# A minibinder and its Acidithiobacillus target

The target is a 4'-phosphopantetheinyl transferase domain-containing protein from Acidithiobacillus.

Target sequence: MEDKRPGFLRPYSRAVAEYLARRLTGDAGLQLQKDNYGRPFLSGSRLNVSISHSGRCLIIALATAEVGVDIEYIRNPATWPDLYRWINCPEDRWPTPTEQEFLACWTAKESILKMLPGGFDYGVQRVSVPTSASGAWHPVWVDERRFFLRILPCWKSMIASIALTDLEVVLPFLLTSPLPEVQNA

Starting binder sequence: MKKKLKLKLPKLDEIDEDDELDLAILFIFVEDDKIYVRFSYQYKDKKTKKIKSAISEIVFTAIFEEEE

Structure prediction before any mutation:
Amino acid sequence: MEDKRPGFLRPYSRAVAEYLARRLTGDAGLQLQKDNYGRPFLSGSRLNVSISHSGRCLIIALATAEVGVDIEYIRNPATWPDLYRWINCPEDRWPTPTEQEFLACWTAKESILKMLPGGFDYGVQRVSVPTSASGAWHPVWVDERRFFLRILPCWKSMIASIALTDLEVVLPFLLTSPLPEVQNA
Amino acid sequence: MKKKLKLKLPKLDEIDEDDELDLAILFIFVEDDKIYVRFSYQYKDKKTKKIKSAISEIVFTAIFEEEE
């Protein structure tokens, strides 16, 4: 019943993204726009942005590299085993996944596809997701392009993934700290 | 049915104006009448050039208002 309200955070995503970008850069004039593929970008900034929402979840990423994010809220859909069979490719290293692992795989592929020509039409089966890199940055190749993928820690029933085209301004390998430094409020 | 979520973002006081932002990730999850916000960021210290990262979690009550 409540599942009939997908994306109710969608109306706020632009304002939140602009606020975050303006706050982090100090540039009060930054505005969110969309390109011909519907992808958001920040006019007048070198920062890249990606936004995803699902039901009660919203994720926004800002990065100096090209970035893609995707988030899904766990709902235990009855059809995910068939959907997994559809998205799975021979190079995937997901054995028999749980629903959580399926959503991690799905969001990982979606985050990368957002940065490819045609988005999802590029082909979900052309993106291979390594299972051993869960929780850390891992290189992924799609044709000639290299991406750095991270499946983000599941928090509050969220499953999310982020992909970047470049980590030169970030360590070129894994961000391997067990957890980011936690700040008490 | 039309509802408007009134969202108040957390203060982002821990990034120095001079630091170079590298990556920031904001998660928002709304359940019941609460907003859960997790903010992760990574920046390069201007002087040391070292990468620093932090994460914050804030919970506050969401207010749903009808749009006009």

Nothing here rests on measurement; every structure and outcome is a prediction.

## The binder's first strand and adjoining loop

How is predicted binding affected by changing the binder's L to F at position 12? Positively. This loop leucine only grazes target R23 and L24, whereas phenylalanine settles against both, probably because its broad ring reaches farther across their helix. The variant becomes the incumbent, the design on which further changes are made.

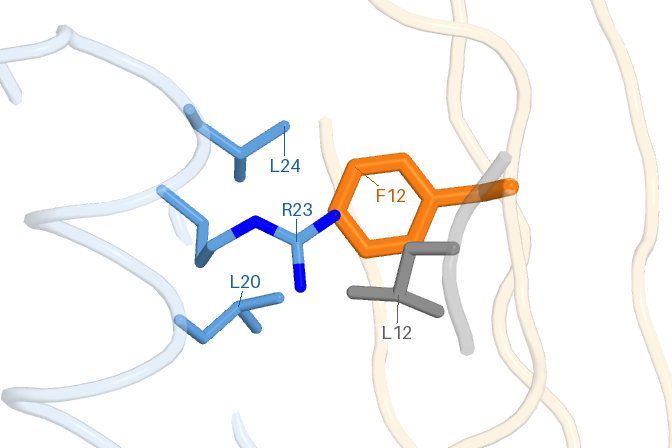
L to F at position 12 beside target L20, R23 and L24, with the old side chain gray, the new orange and target residues blue. Dashes in these pictures mark polar contacts in a single prediction; the description keeps to bonds found in a majority of the models.

Is predicted binding lower or higher after L to H at position 5? Much lower. In the first strand, leucine lies against target F8 and Y12. Histidine keeps the backbone hydrogen bond to Y12 but loses the packing on both rings, suggesting that it is too polar for this aromatic patch. Leucine stays.

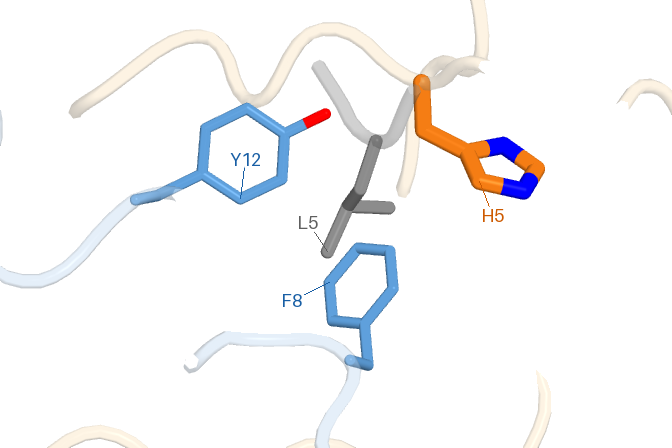
L to H at position 5, with target F8 and Y12.

## The pairing strand and its neighbour

Does I to R at position 25 hurt or help modelled binding? It hurts badly. Isoleucine sits in the binder's second strand, which pairs with a target strand, and touches target I59, I162 and L171. With arginine, the binder cannot be placed reliably, plausibly because burying a charge among those hydrocarbons is costly. The incumbent stands.

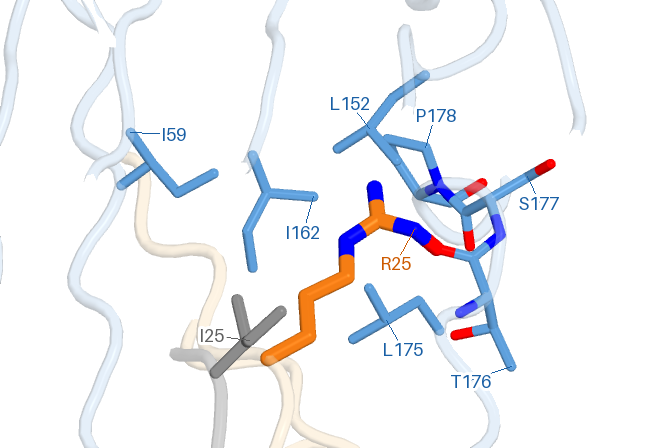
I to R at position 25, with target I59, L152 and I162.

If D to N at position 22 went into the binder, would the predicted complex be more or less stable? About equally stable. At the start of the pairing strand, both residues bond backbone to backbone with target T64. Asparagine adds hydrogen bonds to the backbone of target L167 and V169, but the binder shifts and loses packing on target L47 and I60. Gains and losses may cancel, and aspartate stays.

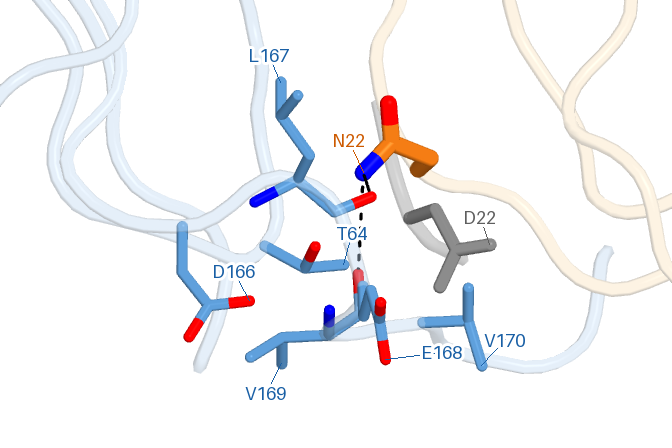
D to N at position 22, with target T64, L167 and V169.

What does Q to M at position 42 do to the computed bound state? It strongly destabilises it. Either residue touches target L171 from the third strand. Elsewhere, binder F27 and R38 gain contacts while binder Y36 and E57 leave target L179. None of this clearly explains so large a loss. Glutamine is retained.

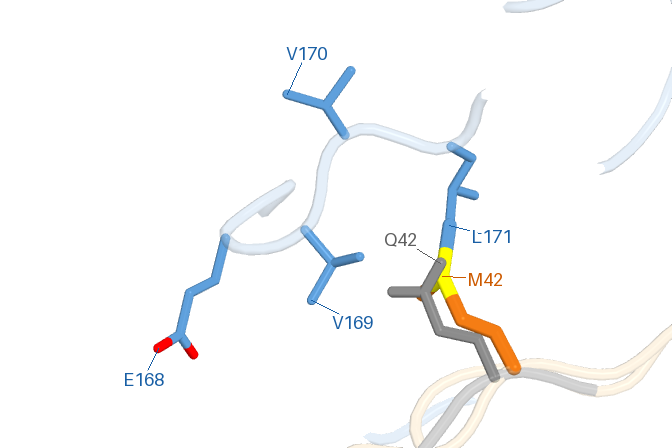
Q to M at position 42, with target E168 through L171.

How does predicted binding respond to A to S at position 24? Very negatively. Serine preserves the strand's backbone bond with target L62, yet the binder moves and loses contacts with target L47, I60 and L179. A hydroxyl may be unwelcome in these leucine-rich surroundings. The change is dropped.

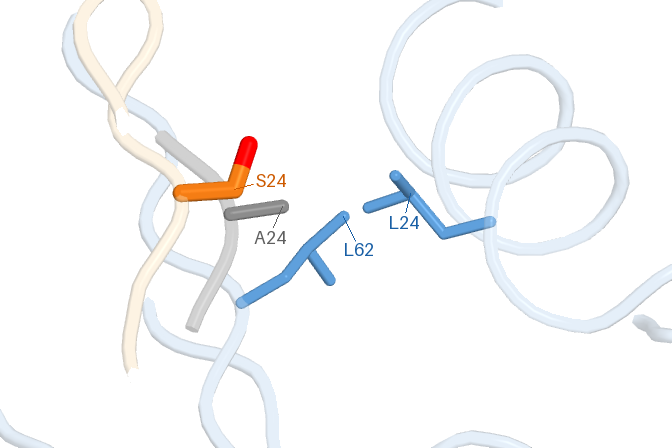
A to S at position 24, with target L24 and L62.

Is expected binding lower or higher after E to F at position 31? Far lower. At the pairing strand's far end, glutamate forms a salt bridge with target K156. Phenylalanine cannot, and no trustworthy arrangement of the complex emerges. The charge pair may help hold the strand in place, and glutamate remains.

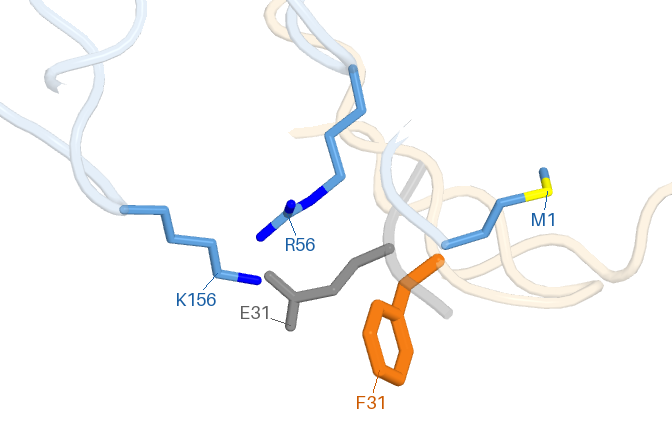
E to F at position 31, with target R56 and K156.

Does L to A at position 23 hurt or help predicted binding? Neither. From the pairing strand, leucine touches target I162, L164 and L171, while alanine meets target A63, V169 and L171. The smaller side chain seems to find adequate substitute partners, but the incumbent keeps leucine.

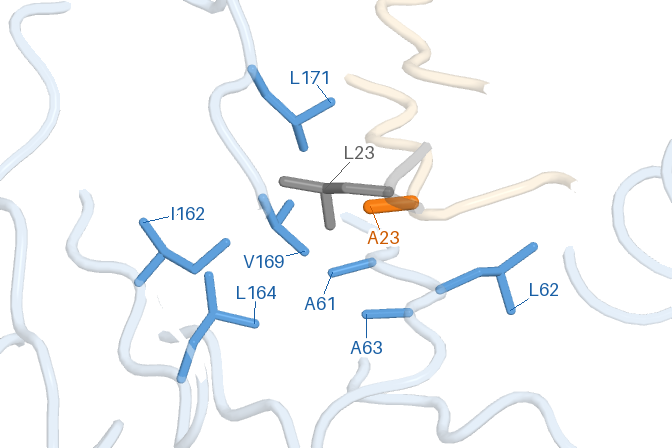
L to A at position 23, with target A63, I162, L164, V169 and L171.

With A to I at position 24, would the modelled complex be more or less stable? Much less stable. Isoleucine keeps the backbone bond and adds packing on target L24 and L62. However, the binder shifts, and its Y36 and R38 lose target L179. The extra bulk may pry the interface out of position, so alanine stays.

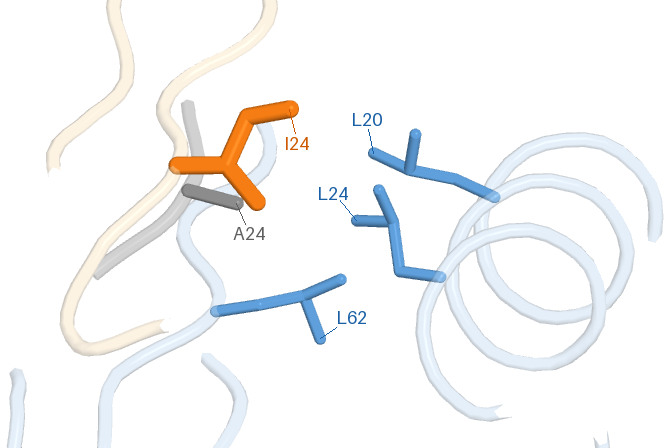
A to I at position 24, with target L20, L24 and L62.

How would you characterise the impact of A to V at position 24 on the predicted bound state? It is strongly destabilised. Valine also keeps the backbone bond and reaches target L24, but again the binder moves, shedding contacts with target L47, C57 and L179. Valine generally suits strands, so crowding seems the likelier problem. The incumbent holds.

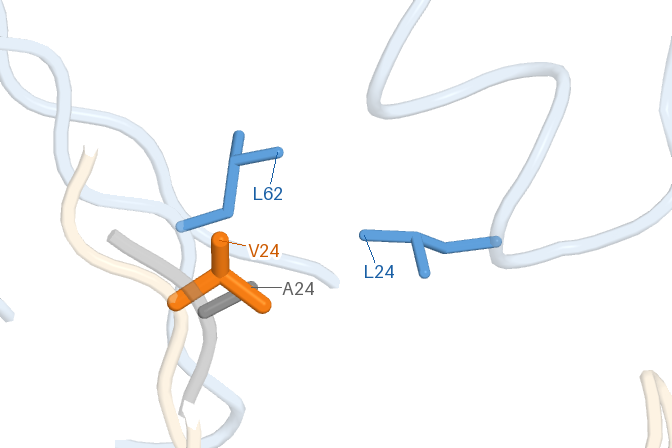
A to V at position 24, with target L24 and L62.

## Around the pairing strand

How is computed binding affected by D to I at position 16? Positively. This loop aspartate has no lasting target contact. Isoleucine rests against target L24 and forms a backbone hydrogen bond with it, while binder I15 gains target T25 and binder D18 engages target R46. A hydrophobic anchor appears to draw the surrounding loop onto the target. This variant, which also carries F12, becomes the incumbent.

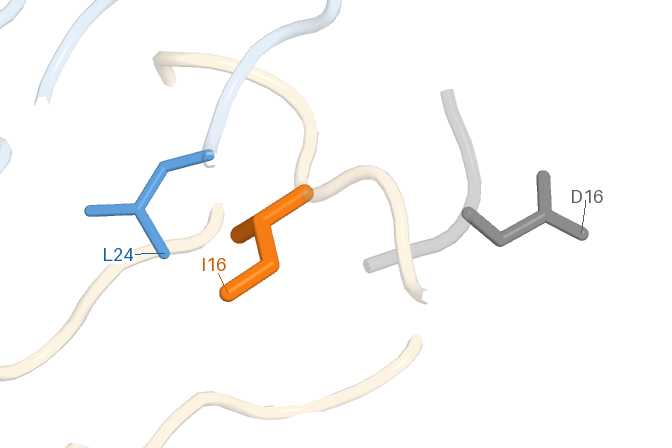
D to I at position 16, with target L24.

Is predicted binding lower or higher after A to R at position 24? Far lower. Where alanine allows backbone pairing with target L62, arginine leaves the binder's placement uncertain. Serine, isoleucine, valine and arginine differ chemically but are all larger than alanine, which suggests that space is the constraint. Alanine is kept.

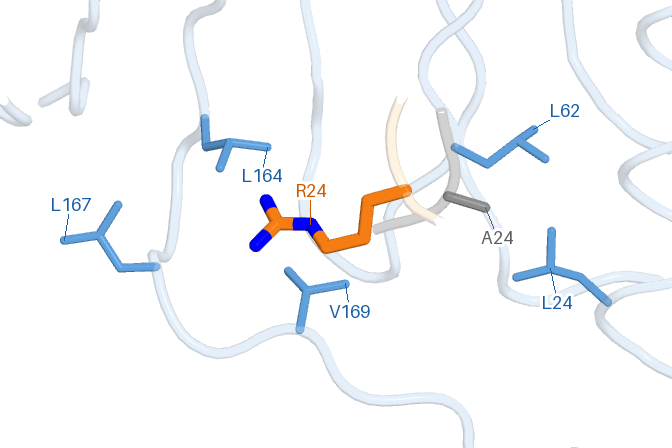
A to R at position 24, with target L24, L62 and L164.

Does I to F at position 51 hurt or help expected binding? It hurts. In the fourth strand, isoleucine makes no consistent target contact, and phenylalanine reaches target L171. Meanwhile, binder D18 loses its packing on target R46, binder D19 its salt bridge there, and binder E20 its bond to target T64. The new contact apparently cannot repay those losses. Isoleucine stays.

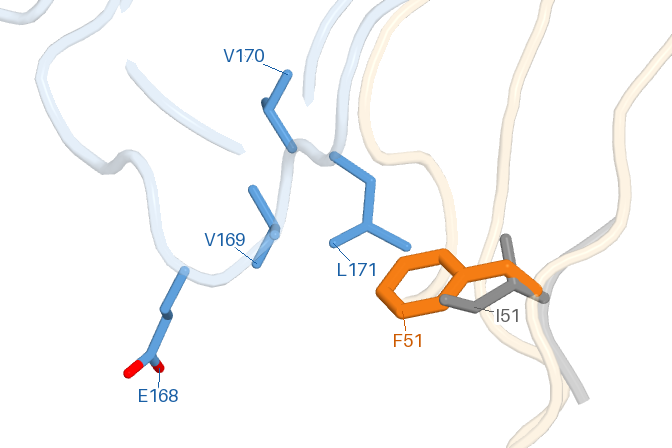
I to F at position 51, with target E168 through L171.

If L to R at position 5 went in, would the predicted complex be more or less stable? Much less stable. Arginine gives up leucine's packing on target F8 and Y12 and the backbone bond too. The binder shifts, losing hydrogen bonds to target Y19 and R23. As with histidine, a polar side chain seems ill suited here, and the change is discarded.

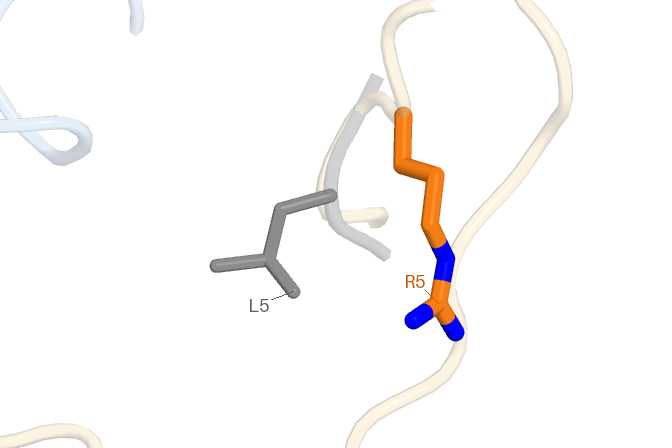
L to R at position 5, with no target residue near enough to draw.

What is the impact of A to L at position 62 on the modelled bound state? It is destabilised. This loop alanine has no regular target partner, and leucine merely brushes target F8. Contacts with target V16, Y19 and L24 disappear elsewhere, for reasons the local contacts do not reveal. The incumbent is unchanged.

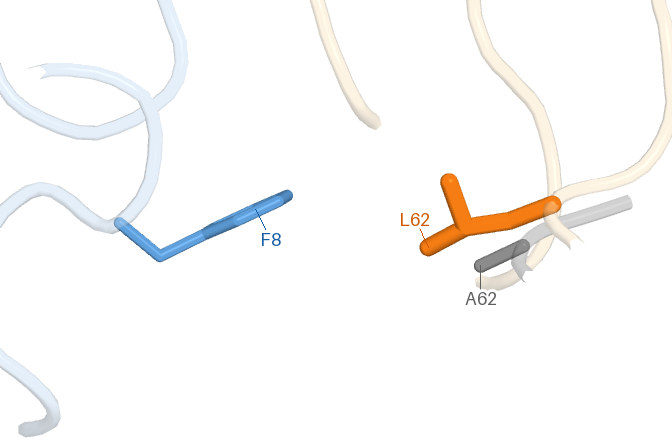
A to L at position 62, with target F8.

## The face toward target W155 and L179

How is predicted binding affected by F to Q at position 29? It isn't, really. From the pairing strand, phenylalanine touches target C57, Y73, W155, K156 and M158; glutamine keeps only C57 and W155. A well-surrounded ring can apparently be dispensable, though with nothing gained, phenylalanine remains.

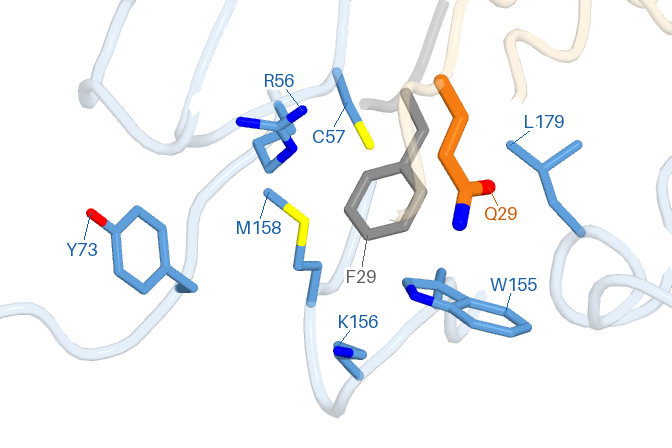
F to Q at position 29, with target C57, Y73, W155, K156 and M158.

Is computed binding lower or higher after R to E at position 38? Much lower. In the third strand, arginine lies against target L179. Glutamate instead meets target L174 and L175 and bonds to the latter's backbone, while distant binder L5, L7 and P10 lose contacts with target F8, Y12 and Y19. The shorter, oppositely charged side chain may gain its local fit at their expense. Arginine stays.

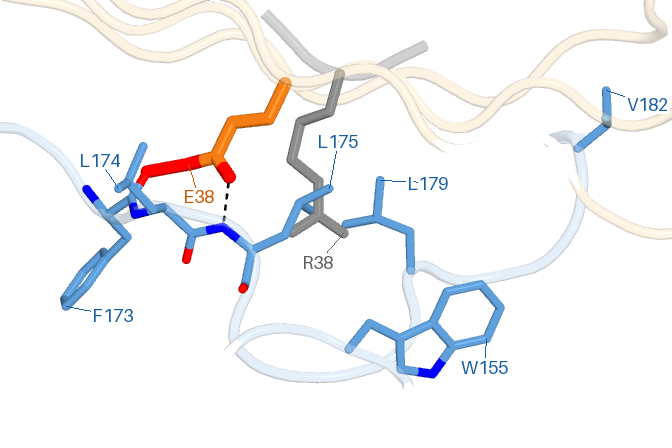
R to E at position 38, with target L174, L175 and L179.

## The whole interface

The best design combines L to F at position 12 with D to I at position 16. It is predicted to bind far better than the start, through a confidently modelled interface.

Final binder sequence: MKKKLKLKLPKFDEIIEDDELDLAILFIFVEDDKIYVRFSYQYKDKKTKKIKSAISEIVFTAIFEEEE

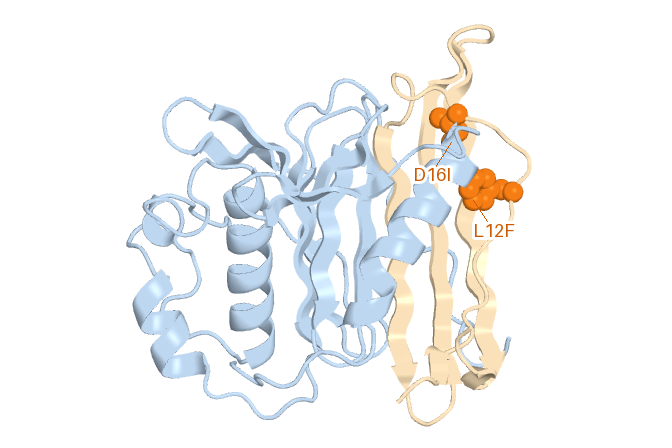
The final complex, with the target pale blue, the binder pale orange and the changed side chains as orange spheres.

What does this target want? The predictions favor a binder strand whose positions 24, 26, 28 and 30 pair with the backbone of target L62, I60, L58 and R56. Along it, they favor tiny alanine at 24, hydrophobic isoleucine at 25 and glutamate at 31. Positions 22, 23 and 29 each tolerate the one alternative tried.

Beyond that strand, they favor hydrophobic anchors: binder L5 against target F8 and Y12, and binder F12 and I16 around target L24. Binder R38 and Q42 are worth keeping, as are the acidic loop's contacts with target R46.

They argue against enlarging binder position 24, putting polar residues at 5 or a positive charge at 25, and adding bulk at 51 or 62. A new contact is no guarantee of better predicted binding, especially when established ones are lost elsewhere.